Engineer: The target is a phage protein from Lactobacillaceae, possibly a single domain of it: MSKSEIFKKAWVLAKAGAVRFGGSSKDYFAASLKIVYAIPATFVLDVASSNHKPAWCARITGLDKRYGFKREFVNGGNGHWELADGVYNWGRGSKREYLIVSNGNAHVVYDDDVKLMFA

The starting design is a 69-residue minibinder: PRRSKREILLELLELILELYSEQFRRLKERVAGSPRLQAAIDRIAPDAFRRIRAVVEREIEEDERERRQ

Predicted complex (target, then binder):
């Protein structure tokens, strides 16, 4: 996450704190900045990958009437990707999984679940 | 009257947990037809809450350690 994005999120959180608890956004900004800076923005997917059985990872960007899902391959990685918030599909050989990534946490889901999320 | 950094951090923790809880609630409503996906979301939420609480507690401890010096 860029420094600009961190500052922007910290101000959003600080304004919300002032609305919720009183005071001014300035009362909350330094603490908000520490929290936003310390929360991981990405989930690290780290799996086996080789020239014989290469791993791949793609971000799901929508539904596709002909191909099921719209996919954009994630740059990087040789089995290592740092995934921002989103829904992903990754595989190696016969292994296939879908993941929901939110605030650096990931959970395995299935194709019918992903269709519900994008419906 | 000036509020302590501890008080401000704990208020922000409460706010973030409320916001995440509402976010997860809305996501579960969107997928009400899938008990499996609802269960998956329920597994993600406690881990997210635990991580955020740990971050805030660490920042409080660091602030209080510096004040004792």
């Amino acid at each position: 996450m860029s420094k600009s994005e961190i500052f922007k999120k910290a101000w959003v959180l600080a304004k919300a704190g002032a609305v919720r608890f009183g005071g001014s956004s300035k009362d909350y900004f330094a603490a908000s900045l520490k929290i936003v800076y310390a929360i991981p923005a990405t989930f690290v997917l780290d799996v086996a990958s080789s020239n014989h059985k290469p791993a791949w990872c793609a971000r799901i960007t929508g539904l596709d009437k002909r191909y099921g899902f719209k996919r954009e391959f994630v740059n990087g990685g040789n089995g290592h990707w740092e995934l921002a918030d989103g829904v992903y599909n990754w595989g190696r050989g016969s292994k296939r999984e879908y993941l929901i990534v939110s605030n650096g946490n990931a959970h395995v889901v299935y194709d019918d679940d992903v269709k519900l999320m994008f419906a | 009257p000036r509020r302590s950094k501890r008080e401000i951090l704990l208020e922000l923790l409460e706010l973030i947990l409320e916001l995440y809880s509402e976010q997860f609630r809305r996501l579960k409503e969107r997928v009400a037809g899938s008990p499996r996906l609802q269960a998956a979301i329920d597994r993600i939420a406690p881990d997210a809450f635990r991580r955020i609480r740990a971050v805030v507690e660490r920042e409080i401890e660091e602030d209080e350690r510096e004040r004792r010096q």

Where does it sit?

Analyst: Its first helix lies against a largely hydrophobic target surface around L13, F21, Y28 and I35. Its second reaches the target's strands and loops from I100 to V109. All structures and binding effects here are computed, not measured. Each variant is built on and compared with the template, the best design so far.

Engineer: Binder E11 touches target F21 and hydrogen-bonds to Y28, while binder Y20 hydrogen-bonds to target N103. Does E11M with Y20F enhance affinity?

Analyst: No, predicted affinity is comparable, so the template stays. Both new side chains keep contact without those hydrogen bonds, suggesting neither bond is essential.

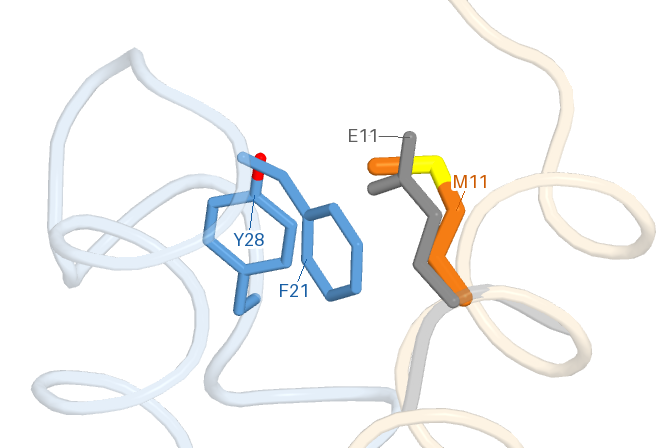
E11M beside target F21 and Y28, with the old side chain gray, the new one orange and target residues blue. Dashes in these pictures mark polar contacts in a single prediction; some don't hold up in repeat predictions, and the text doesn't count them.

Engineer: Binder L15 meets target L13, A16, R20 and F21. Is L15I with E11A worth synthesizing for tighter binding?

Analyst: Probably not; predicted binding looks unchanged. Isoleucine keeps those neighbours except R20, and alanine still touches target F21, apparently enough hydrophobic contact.

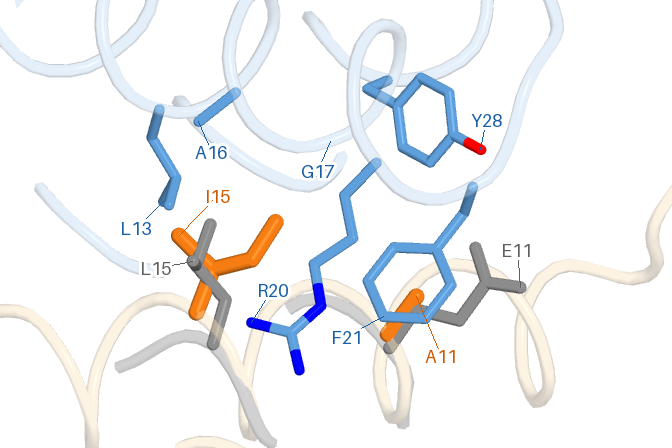
L15I and E11A near target L13, A16, F21 and Y28.

Engineer: Binder I8, like E11, rests against target Y28. Does I8F with E11V weaken binding?

Analyst: Yes, greatly, in the prediction. No reliable bound arrangement emerges. Phenylalanine might crowd Y28, or valine might unsettle the helix.

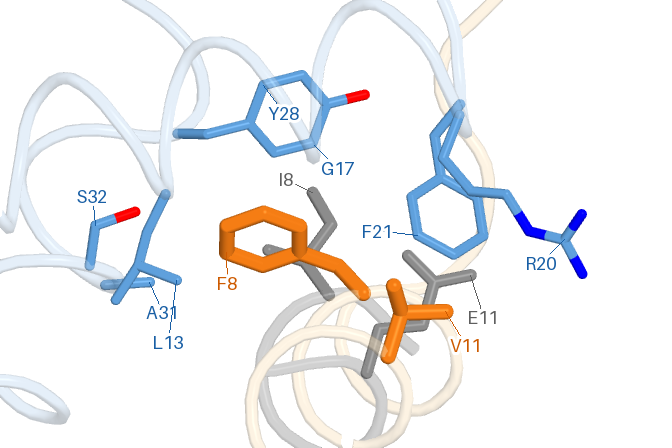
I8F and E11V around target F21 and Y28.

Engineer: Binder V55 touches target A38. Does V55L make the binder stickier, alongside L15H and Y20H at the contacts described earlier?

Analyst: No, it is predicted to be far less sticky, and its placement is uncertain. Polar histidine may suit the hydrophobic spot at 15 poorly, but no replacement is isolated.

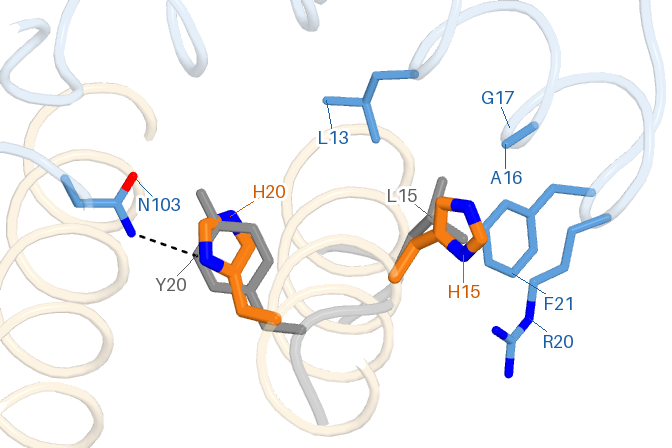
L15H and Y20H with target L13, A16, F21 and N103.

Engineer: Binder I44 touches target H107. What does I44L do to complex formation?

Analyst: It is predicted to favour it, and this becomes the template. Leucine reaches target I100, N105 and A106 as well as H107. Branching farther from the backbone probably lets it fit this strand surface better.

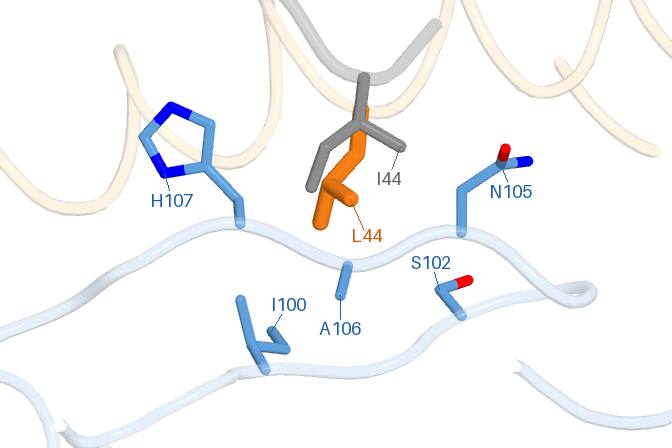
I44L against target I100, N105, A106 and H107.

Engineer: Binder R3 hydrogen-bonds to target Y28. How would R3K change the interaction?

Analyst: It likely wouldn't, by the prediction, so R3 stays. Lysine keeps that bond and adds one to target F21's backbone; either positive side chain seems adequate.

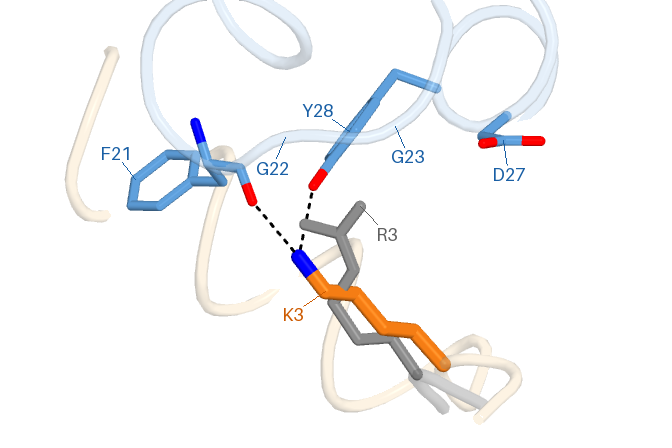
R3K near target F21, G22 and Y28.

Engineer: Binder V31 grazes target L116 and M117, and binder A48 grazes target N103 and N105. Does V31P with A48E enhance affinity?

Analyst: No, predicted affinity is diminished. Glutamate hydrogen-bonds to target S102, but proline makes no lasting contact, and binder A40 leaves target H107. Either replacement could disturb the fit.

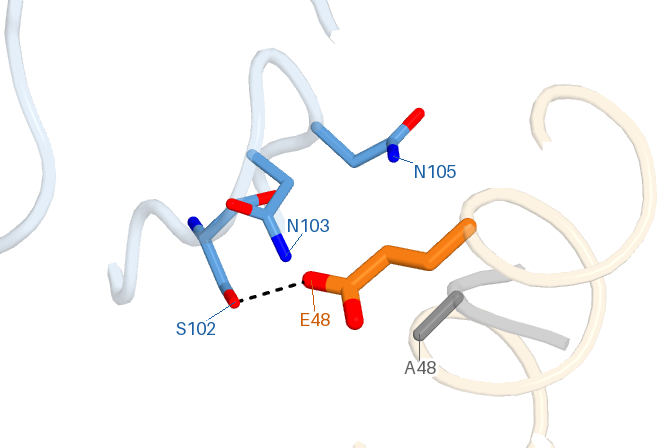
A48E beside target S102, N103 and N105.

Engineer: In this template, binder L15 touches target L13, A16 and R20. Is L15M worth synthesizing?

Analyst: No, it is predicted to bind far worse. Methionine additionally reaches target G17 and F21, while binder L12 loses target L13. The contacts hardly explain so large a drop, though a compact, branched side chain may fit better than a long, flexible one.

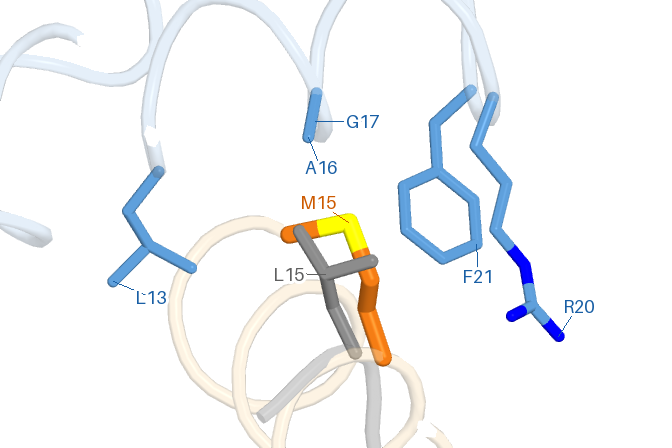
L15M among target L13, A16, G17, R20 and F21.

Engineer: Binder A40 lies against target H107. Does A40N weaken binding?

Analyst: Yes, it is predicted to. Asparagine only brushes target V108, and binder L37, R43 and L44 also lose contacts. A polar group without a hydrogen-bond partner probably sits badly here.

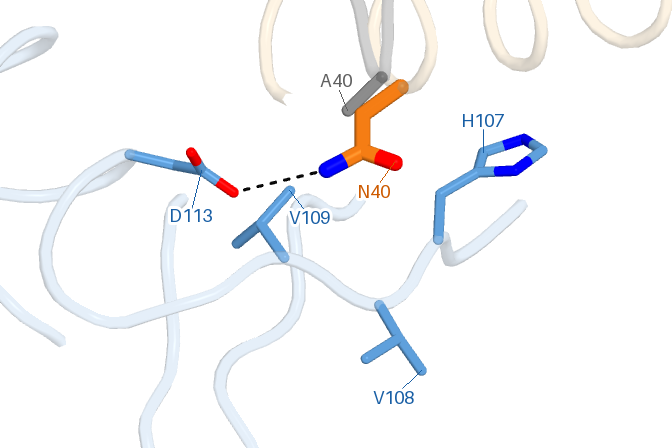
A40N near target H107, V108 and V109.

Engineer: Binder E11 still meets target F21 and Y28, and binder L27 skims target I100. Does E11N with L27M make the binder stickier?

Analyst: Yes, it is predicted to be stickier, and it becomes the template. Asparagine keeps the F21 contact and Y28 hydrogen bond without a charge, and methionine lightly touches target I100 and S102. Such similar contacts don't explain the gain or show which replacement supplies it.

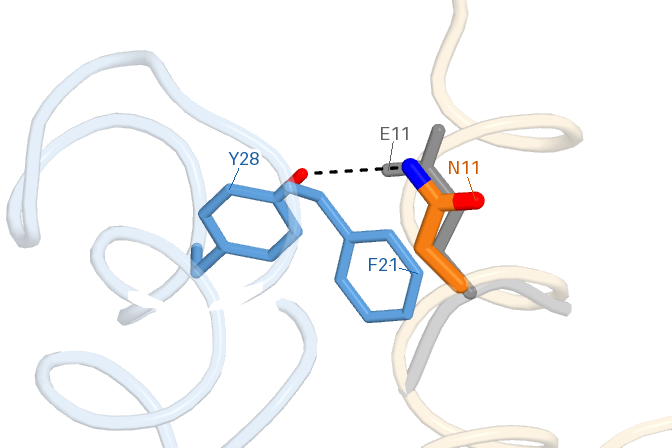
E11N beside target F21 and Y28.

Engineer: Binder R36 touches target Y110 and forms a salt bridge with D113; binder L44 and M27 lie by target I100. What do M27D, R36Y and L44K together do to complex formation?

Analyst: They are predicted to disfavour it. The binder shifts: aspartate meets target N105, tyrosine moves toward target W90 and R92, and lysine hydrogen-bonds to target G104's backbone. These probably fail to offset the lost salt bridge and leucine packing.

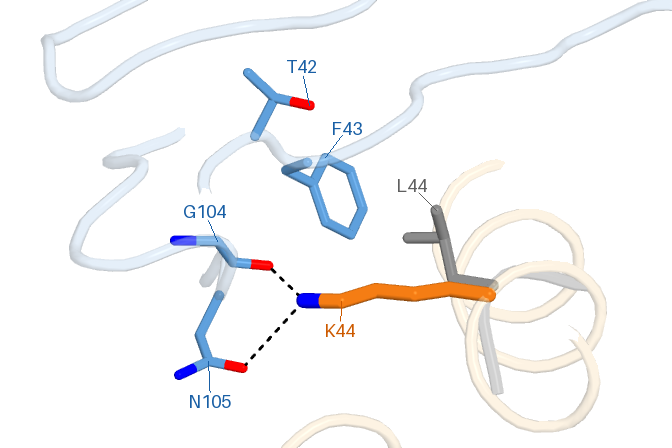
L44K near target G104 and N105, with the old binder overlaid on the new pose.

Engineer: Binder Y20 touches target N103, and binder A40 target H107. Binder R51 touches target P40 and hydrogen-bonds to N103, G104 and N105. How would Y20A, A40H and R51S change the interaction?

Analyst: They would weaken it, the prediction says. Histidine hydrogen-bonds to target H107, but alanine loses contact and serine scarcely reaches target N105. Losing arginine's network is a plausible cause.

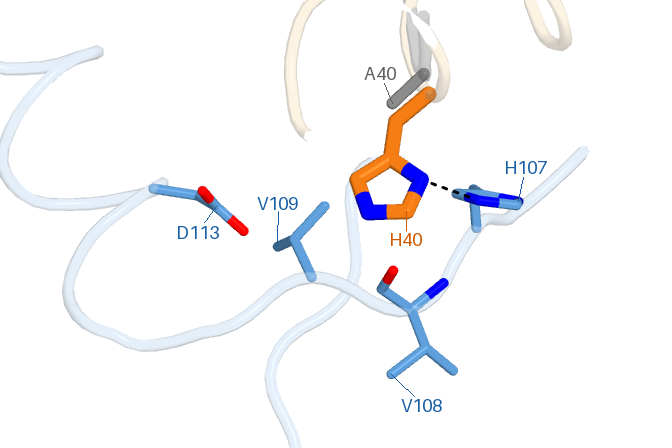
A40H beside target H107 and V109.

Engineer: Binder A32 and P46 make no lasting target contact, unlike A40 at target H107. Do A32R, A40I and P46E together enhance affinity?

Analyst: Yes, predicted affinity is enhanced, and this becomes the template. Isoleucine lies against H107, and binder V31 settles onto target L116 and M117. Arginine and glutamate stay off the target. Extra hydrophobic bulk at 40 may help, as may removing a proline from a helix, but the credit can't be divided.

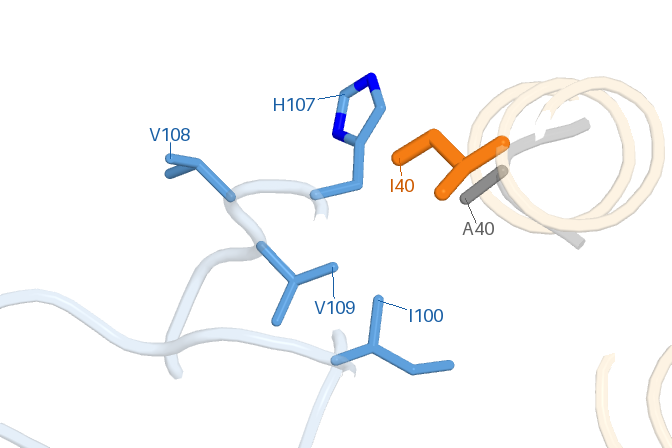
A40I with target I100, H107 and V109.

Engineer: Binder L15 now touches target L13 and A16, while binder L19 has no lasting contact. Is L15I with L19E worth synthesizing?

Analyst: Probably not; predicted binding looks unchanged. Isoleucine adds target F21 and glutamate stays off the target. Again, a branched hydrophobic residue seems acceptable at 15.

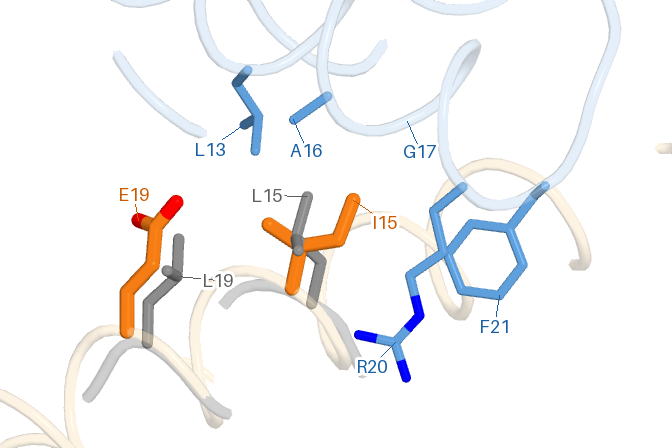
L15I and L19E near target L13, A16 and F21.

Engineer: Binder L12 nestles among target L13, Y28, A31, S32 and I35. Binder E14 forms a salt bridge with target R20, and binder R2 grazes target D27. Do R2K, L12R and E14T weaken binding?

Analyst: Yes, severely, in the prediction. Arginine keeps only target S32, threonine touches target F21 without the salt bridge, and lysine loses contact. Binder L9 also leaves target A31 and I35. A charge in that hydrophobic pocket is the likeliest cause, though it isn't isolated.

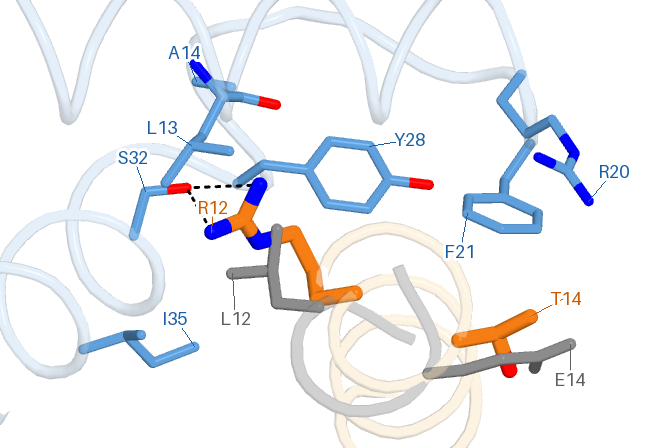
L12R and E14T among target L13, R20, F21, S32 and I35.

Engineer: Binder I16 touches target L13 and I35, R36 pairs with target D113, and L44 covers target I100, S102, N105 and A106. Do I16M, R36P and L44E make the binder stickier?

Analyst: No, it is predicted to be far less sticky. Methionine keeps its neighbours, but proline loses the salt bridge and may distort the helix. Glutamate hydrogen-bonds to target N105 and H107 while leaving I100, probably a poor exchange.

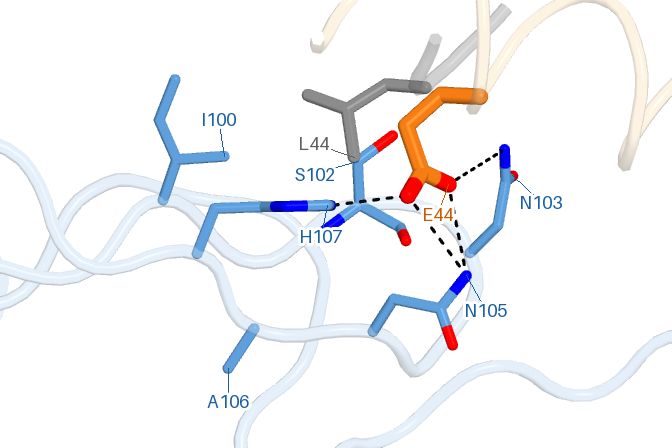
L44E near target I100, S102, N105 and H107.

Engineer: Binder L37 touches target D113, L116 and M117, and binder D47 brushes target N105. What do L37M and D47Q do to complex formation?

Analyst: They are predicted to leave it unaffected, so the template stays. Methionine trades target L116 for V109, and glutamine rests against N105, apparently an even exchange.

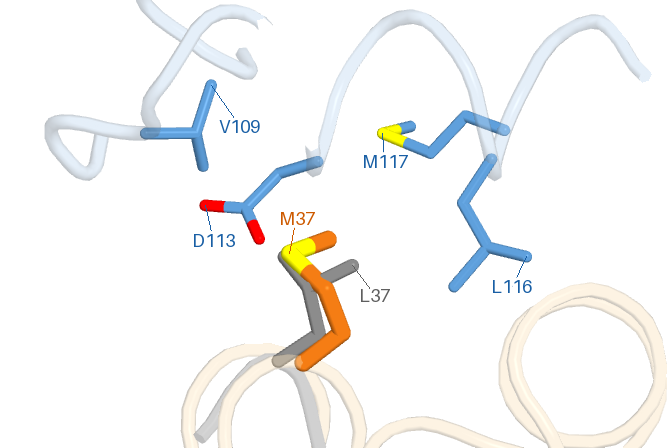
L37M with target V109, D113, L116 and M117.

Engineer: Which design is best overall?

Analyst: The one carrying E11N, L27M, A32R, A40I, I44L and P46E: PRRSKREILLNLLELILELYSEQFRRMKERVRGSPRLQAIIDRLAEDAFRRIRAVVEREIEEDERERRQ

It is predicted to bind far better than the start, with a confidently modelled interface.

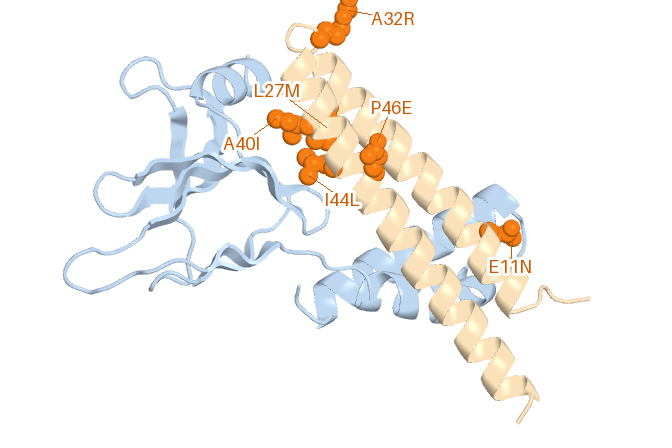
The final complex, with the target pale blue, the binder pale orange and side chains that differ from the start as orange spheres.

Engineer: So what does this target want from a binder?

Analyst: The predictions favour hydrophobic side chains at binder 8, 9, 12 and 16, covering target L13, Y28, A31 and I35, with leucine or isoleucine at 15. On the second helix they favour leucine at 44, the only gain traced to a single replacement, and nonpolar residues at 37 and 40. Binder 11 tolerates several side chains, with asparagine in the best design.

That design also keeps binder E14 and E18 paired with target R20, R36 with target D113, and R51 bonded to target N103 and N105. The predictions argue against methionine at 15 and asparagine at 40. Less certainly, since they come with other replacements, they disfavour charges at 12 or 44, proline at 31 or 36, and shortening R51.